Mutating a minibinder against a phage virion morphogenesis protein

The target is a bacterial phage virion morphogenesis protein, or possibly one domain of it.

Target sequence: MAFTLQFEVGGDVQLSRELRHISEGVKDFSVPLNLISRDFYEGQRATFEAEGAAEGKQKWPALSPAYRLWKDQRFPGRPLLVLRGNLSKAATDPKAPGAKHEVSKVQFRAGVDIPVNGWNLAALHQFGTRRMPQRKVIQLSEPQKLRWVQIFRRWYYELVAGTA

Starting 76-residue binder: MSRLERRKEEARREMEAQAKREMREDEREREERGEGNALWFTLNPSTLFVLFVEEVEDDEELDLLYPLYQLFQANL

Folding the sequences together gives this model.
């Protein structure tokens, strides 16, 4: 079934060629996805530096007084979600141990896999438990989503303009 | 609802179904690779399309998205 809106069948060879070119170009999204991946990890670093409060998001819940005292004695000056740094490195650096990072023609994936005593540490914080409040390791801001739309929009319009 | 908003809603509804199928396939692949326990974020172009459609301001811009929309529909 033809999907070319507003055109007569067999009436415009130049337009048909332009539509095929665009269709072939949009089978590979690796360019915009790589740009988005960089923005994702920049946002992750900002989130960890601000203890959750990057780009208008709420700060991560504070530690209990007892746990803060223990942490300050053993690891003075460490921010939330940072003890020995394994979690923060894996969540902010795609090349760090425990980081999973994939960009293909059709997908960007970012993963954090830090096992501790048979548990995934990132997932425990991401969803919270009975004993730990939720502190989202991976979260997106509204400004970040809008930047991603602009990256995609610019890429697509440059592809379309290349058919002129 | 305006004509533009009706057209955007139709495009969004169809693309959301595609994005849902892609998410299920991604979850299955992770389970097959033994990665179901890791914390994952996944972004597919159909999801970007839905976000982009929300920012469209006129019918001319929506028309320019037509080849991309048709590409995603061809995978149904």
């Amino acid at each position: 079934m033809a999907f070319t809106l507003q055109f007569e069948v067999g009436g415009d060879v130049q337009l048909s060629r332009e539509l095929r070119h665009i269709s072939e170009g949009v089978k590979d999204f690796s360019v915009p996805l790589n740009l988005i991946s960089r923005d994702f990890y920049e946002g992750q670093r900002a989130t960890f530096e601000a203890e959750g409060a990057a780009e208008g998001k709420q700060k991560w819940p504070a530690l209990s007084p007892a746990y803060r005292l223990w942490k300050d004695q053993r690891f003075p000056g460490r921010p939330l979600l940072v003890l020995r740094g394994n979690l923060s490195k894996a969540a902010t650096d795609p090349k760090a141990p425990g980081a999973k990072h994939e960009v293909s023609k059709v997908q960007f994936r970012a993963g954090v896999d830090i096992p501790v005593n048979g548990w995934n540490l990132a997932a425990l914080h991401q969803f919270g438990t009975r004993r730990m409040p939720q502190r989202k390791v991976i979260q997106l801001s509204e400004p970040q989503k809008l930047r991603w739309v602009q990256i995609f929009r610019r890429w697509y319009y440059e592809l379309v303009a290349g058919t002129a | 609802m305006s004509r533009l908003e009706r057209r955007k809603e139709e495009a969004r509804r169809e693309m959301e179904a595609q994005a849902k199928r892609e998410m299920r396939e991604d979850e299955r692949e992770r389970e097959e690779r033994g990665e179901g326990n890791a914390l994952w974020f996944t972004l597919n172009p159909s999801t970007l399309f839905v976000l982009f459609v929300e920012e469209v301001e006129d019918d001319e811009e929506l028309d320019l998205l037509y080849p991309l929309y048709q590409l995603f529909q061809a995978n149904l």

Every structure and effect on binding described here was computed, and none was measured.

Round 1 changed binder loop residue Asn37 to Gln, and the variant was predicted to preserve affinity. Asn37 had made a backbone hydrogen bond with target Asn120, which Gln only brushed, so that bond seemed dispensable. The starting design remained the baseline.

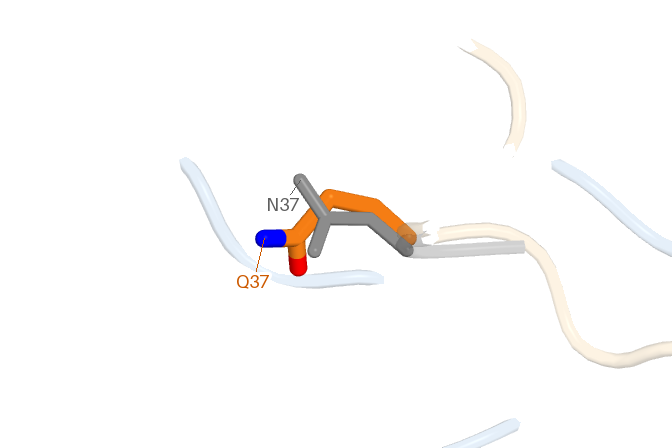
Asn37 to Gln, with the old side chain gray and the new one orange; target residues, blue in these close-ups, are too distant to appear here. These views use one predicted model apiece and draw its polar contacts as dashes; the text counts only contacts that most of the models share.

Round 2 took Asp26 to Ala in the binder's first helix, and predicted affinity was maintained. Ala gave up a hydrogen bond to target Gln107 and found no lasting replacement, suggesting that the bond contributed little. The baseline stayed.

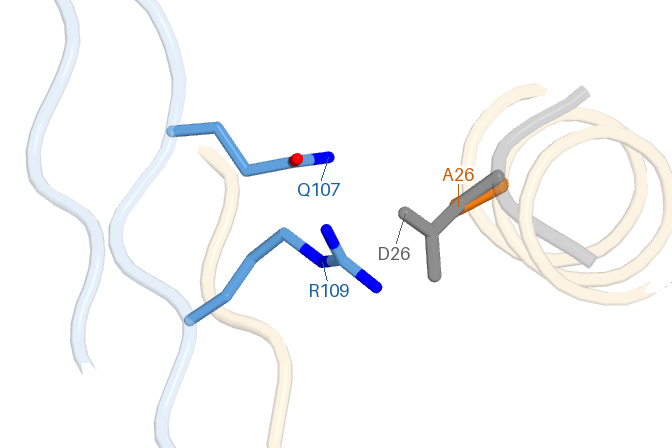
Asp26 to Ala, with target Gln107 and Arg109.

In round 3, the computed outcome of Ser46 to Gly, in the binder's second helix, was a loss of binding. Neither residue had a steady target contact, but the binder shifted and its Glu55 came off target Leu146 and Val149. Glycine's flexibility may have unsettled the helix. The mutation was dropped.

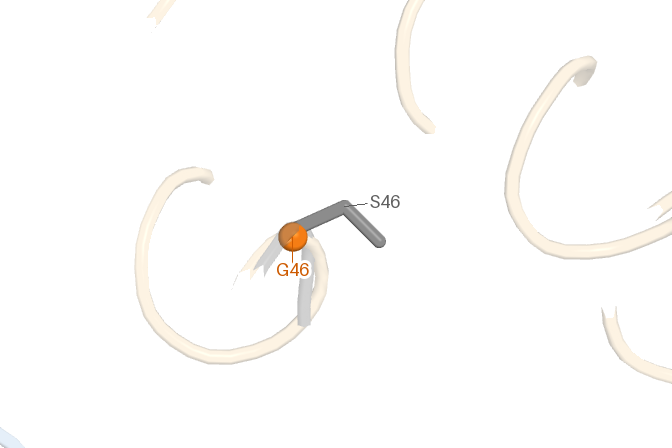
Ser46 to Gly, with no target residue near enough to draw.

Round 4 tried Glu61 to Met in the binder's third helix, and the variant was expected to keep the baseline's affinity. Glu had formed a salt bridge with target Arg153 and both hydrogen-bonded to and rested against Tyr157. Met only grazed target Tyr156 and Tyr157, but new contacts elsewhere, including binder Phe49 against target Phe29 and Phe152, may have compensated. It was not kept.

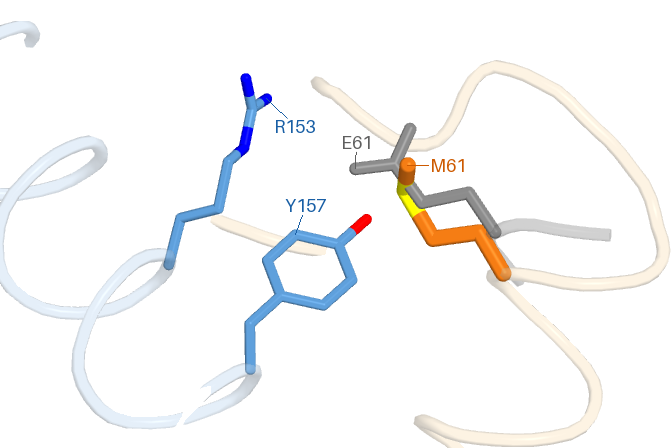
Glu61 to Met, with target Arg153 and Tyr157.

With Ala38 to Pro in round 5, the binder was predicted to bind about as strongly. Both residues leaned on target Asp113, so this binder loop apparently accepted the stiffer proline without profiting from it. The baseline was unchanged.

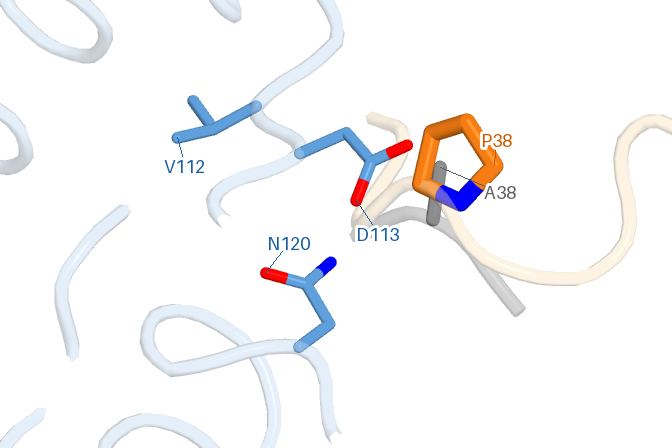
Ala38 to Pro, with target Val112, Asp113 and Asn120.

Round 6 changed binder Glu61 to Phe, and the modelled hold was neither tighter nor looser. The ring lay against target Arg153 and Tyr157, plausibly making up for the lost salt bridge and hydrogen bond, since aromatics pair well with both side chains. Ala, Gln and the other earlier substitutions had all been set aside, and this one was too.

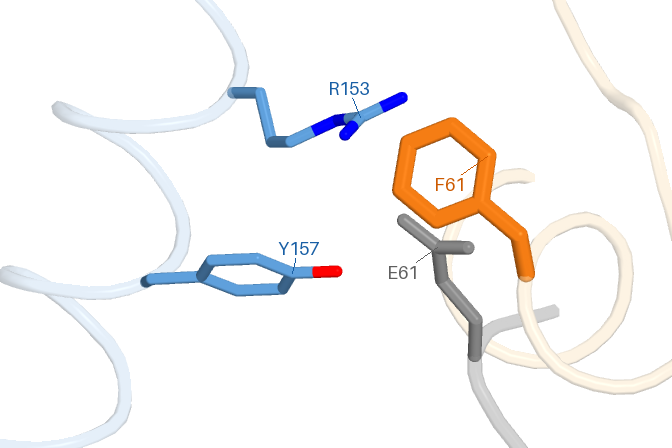
Glu61 to Phe, with target Arg153 and Tyr157.

Round 7, Arg33 to Phe in the binder's first helix, was predicted to be affinity-preserving. Arg had paired with target Glu102 while sitting near the like-charged Arg109. Phe met a different patch, target Trp119, Ala123, Leu124, Phe127 and Thr129, with a backbone hydrogen bond to Asn120. Binder Asp26 and Arg30 lost their contacts, so this looked like an even trade, and the baseline stood.

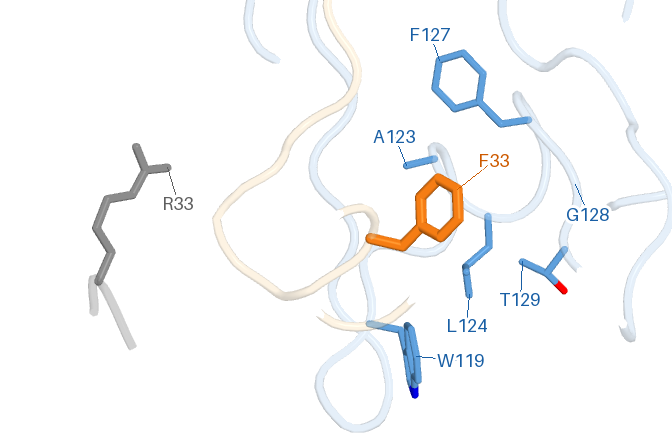
Arg33 to Phe, with the old binder laid onto the new pose and target Trp119, Ala123, Leu124 and Phe127 among the residues drawn.

In round 8, Arg30 to Gly in the same binder helix left computed affinity about level. Arg30 had pressed against target Arg109, and Gly made no steady contact. Losing the packing and relieving the charge repulsion may have cancelled out. It was not adopted.

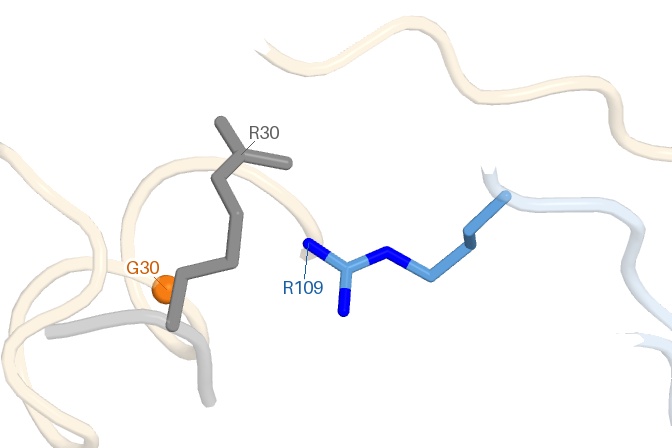
Arg30 to Gly, with target Arg109.

Round 9 took binder Arg33 to Tyr, with no real change in predicted binding. Like Phe, it exchanged the salt bridge to target Glu102 for the patch around Trp119 and Phe127. Even an added hydrogen bond to the backbone of target Gly128 brought no net benefit, and the starting design remained the baseline.

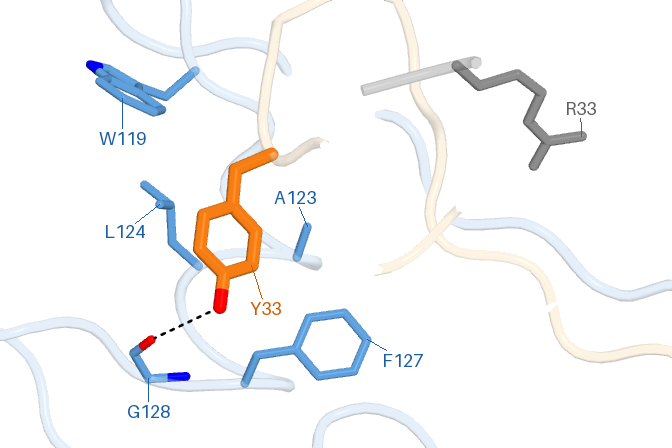
Arg33 to Tyr, with the old binder laid onto the new pose and target Trp119, Ala123, Leu124, Phe127 and Gly128.

Round 10 changed Leu43 to Phe in the binder's strand, and the variant was predicted to gain affinity. Leu had sat against target Ile36, Phe108 and Trp148, with a backbone hydrogen bond to Phe108. Phe kept all of that and also reached target Leu33, probably filling this hydrophobic pocket more completely. This became the baseline.

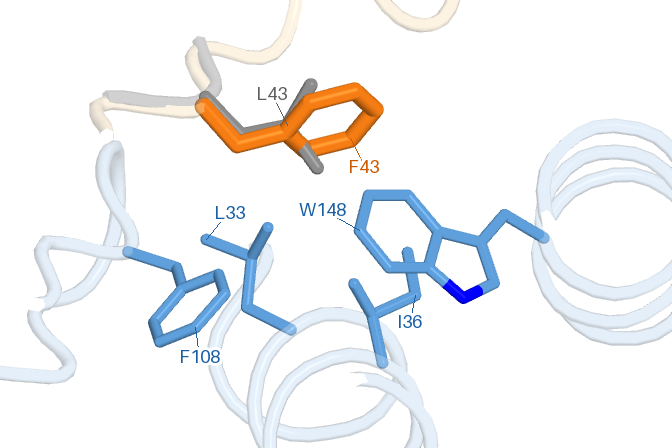
Leu43 to Phe, with target Leu33, Ile36, Phe108 and Trp148.

With Phe43 to Tyr in round 11, the binder was expected to bind much less strongly. Tyr kept the other pocket contacts but lost target Leu33. Its hydroxyl was probably a poor fit among nonpolar side chains, where burying it would be costly without a hydrogen-bond partner. Phe43 stayed.

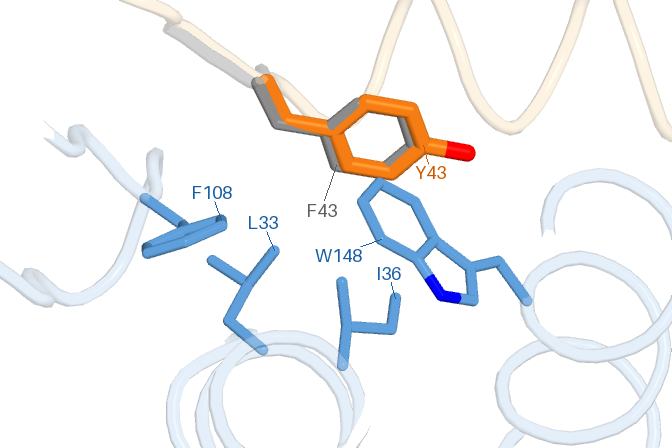
Phe43 to Tyr, with target Leu33, Ile36, Phe108 and Trp148.

Round 12 tried binder Glu61 to Asn, and the modelled hold was far looser. The short, neutral amide lost both the salt bridge to target Arg153 and the hydrogen bond to Tyr157, and the binder moved. Unlike Met or Phe, Asn had little nonpolar surface to offer instead, which may explain the difference. It was discarded.

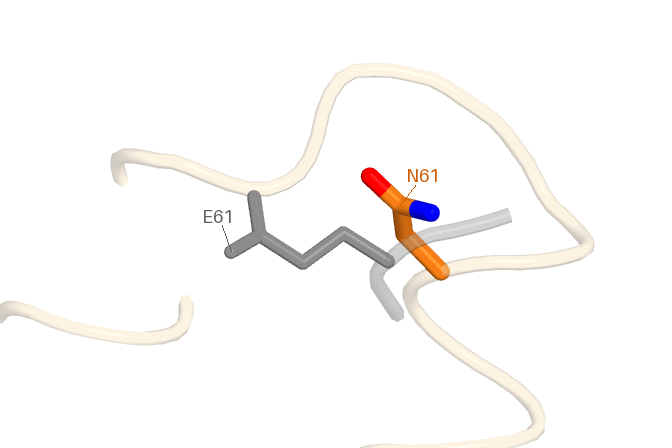
Glu61 to Asn, with the old binder laid onto the new pose and no target residue within drawing range.

Round 13, Phe41 to Ile in the binder's strand, was predicted to lower affinity. Ile kept the backbone hydrogen bond to target Ala110 and still touched Phe40, Ile138 and Leu140, but no longer reached Phe108 or Trp148. The smaller, branched side chain presumably left this aromatic pocket underfilled, and Phe41 was retained.

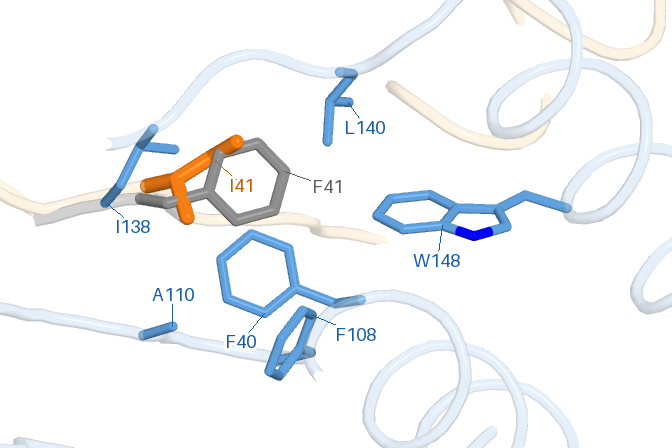
Phe41 to Ile, with target Phe40, Phe108, Ala110, Ile138, Leu140 and Trp148.

In round 14, Phe72 to Asn in the binder's third helix cut predicted affinity sharply. Phe had covered target Val26 and Phe29, whereas Asn touched only Phe29, and the binder shifted position. A small polar residue seemed ill suited to that greasy surface. The baseline held.

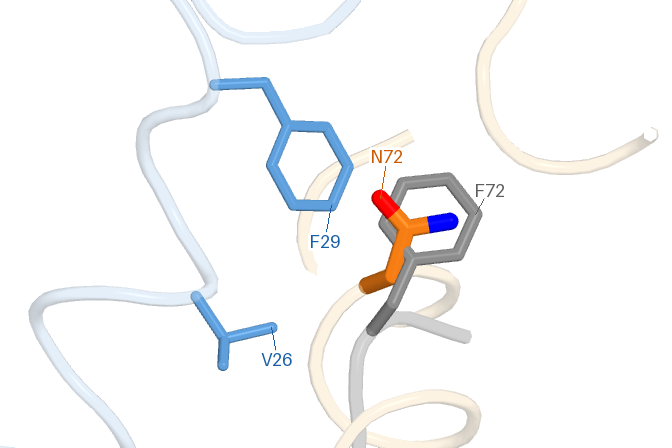
Phe72 to Asn, with target Val26 and Phe29.

Round 15 took binder Phe72 to Tyr, and the computed outcome was a gain in binding. Tyr kept the ring against target Val26 and Phe29, consistent with a preference for an aromatic here. No new contact explained its advantage over Phe. Tyr72 joined Phe43 in the baseline.

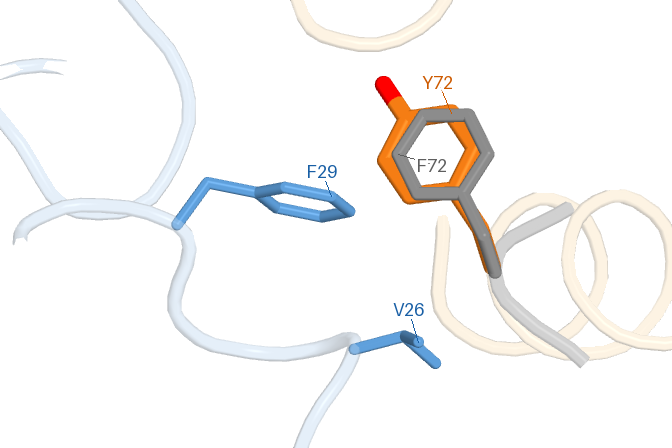
Phe72 to Tyr, with target Val26 and Phe29.

Round 16 changed binder Glu61 to Gln, and the variant was expected to lose affinity. Gln is about the size of Glu but uncharged, and it lost the salt bridge to target Arg153 without making another steady contact. That pointed to the charge being useful, so Glu61 stayed.

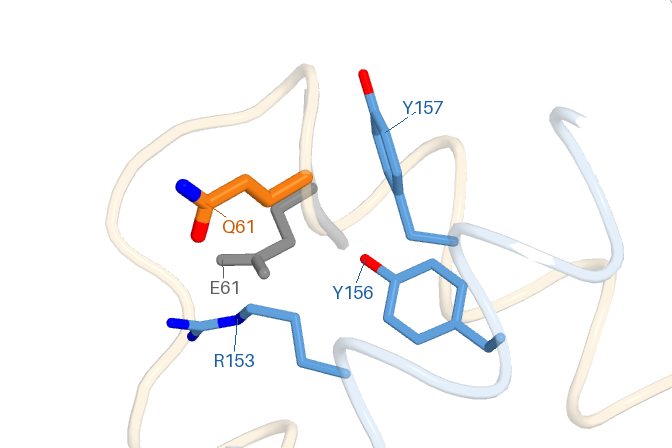
Glu61 to Gln, with target Arg153, Tyr156 and Tyr157.

With Phe49 to Trp in the binder's second helix, round 17 was predicted to bind far less strongly. Both rings contacted target Phe29 and Phe152, but with Trp, binder Leu48 lost target Ile36 and binder Phe52 lost target Val149. The bulkier ring may have pushed its neighbors away from the surface. It was dropped.

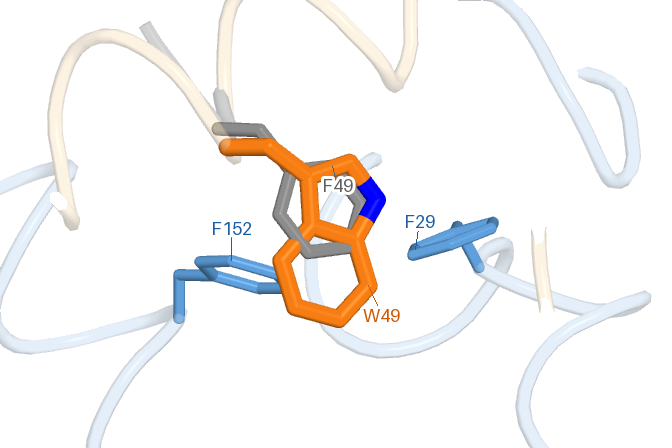
Phe49 to Trp, with target Phe29 and Phe152.

Round 18 tried Phe52 to Ile in the same binder helix, and the modelled grip was essentially unchanged. Ile touched the same target residues, Val149, Phe152, Arg153 and Tyr156, so a ring did not appear necessary here. The baseline kept Phe52.

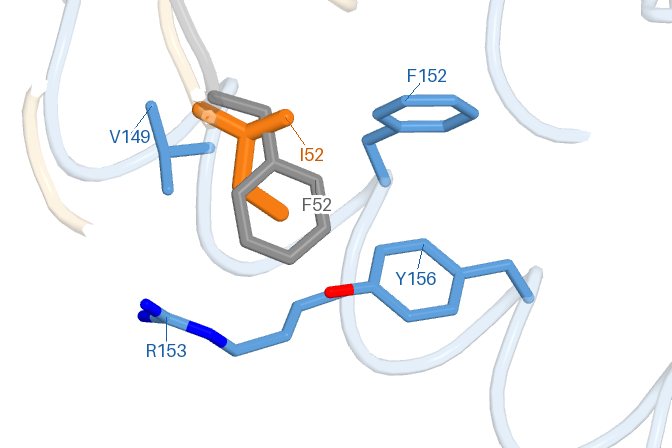
Phe52 to Ile, with target Val149, Phe152, Arg153 and Tyr156.

Round 19 combined Pro45 to Met and Glu55 to Arg, both in the binder's second helix, and the pair was predicted to enhance affinity. Pro had touched target Phe29 and Val106. Met added Leu33 and Phe152, plus a backbone hydrogen bond to Val106, perhaps using the amide hydrogen that proline lacks. Arg55 kept Glu's contacts with target Leu146 and Val149, and swapped a backbone hydrogen bond with Arg153 for a salt bridge to Glu142. Neither mutation was tried alone, so the credit could not be divided. Both were kept.

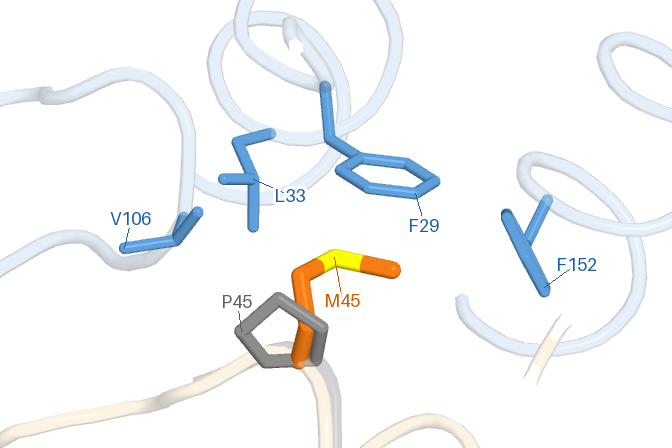
Pro45 to Met, with target Phe29, Leu33, Val106 and Phe152.

That variant was the best overall, carrying Leu43 to Phe, Pro45 to Met, Glu55 to Arg and Phe72 to Tyr. It was predicted to bind far better than the starting design, with a confidently modelled interface.

Final sequence: MSRLERRKEEARREMEAQAKREMREDEREREERGEGNALWFTFNMSTLFVLFVERVEDDEELDLLYPLYQLYQANL

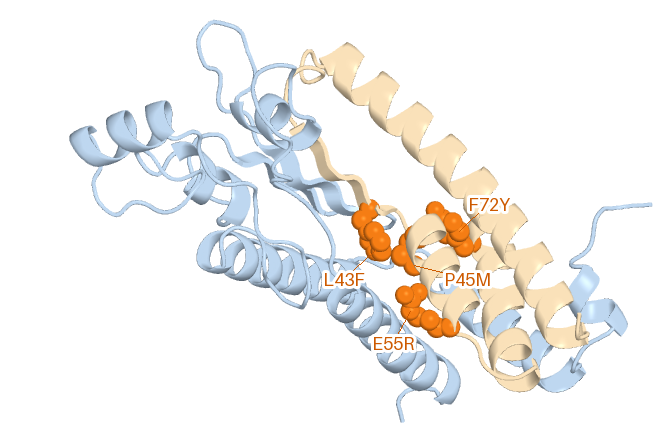
The whole final complex, with the target pale blue, the binder pale orange and the side chains that differ from the start as orange spheres.

For this target, the predictions favored a binder strand whose residues 39, 41 and 43 pair backbone to backbone with target Val112, Ala110 and Phe108, with Phe at 41 and 43 filling the hydrophobic space around target Trp148. On the binder's helices, they favored Phe over Trp at 49, a sizeable hydrophobe at 52 and an aromatic at 72, preferably Tyr, against target Phe29. Met45 and Arg55 were favored as a pair, one adding nonpolar contact and the other a charge opposite target Glu142. Glu61 suited target Arg153, although Met and Phe were tolerated in the starting design.

The substitutions tried at binder positions 26, 30, 33, 37 and 38 made little predicted difference. What the predictions disfavored was a hydroxyl at 43, the smaller Ile at 41, glycine at 46, extra bulk at 49, a neutral amide at 61 and a small polar residue at 72.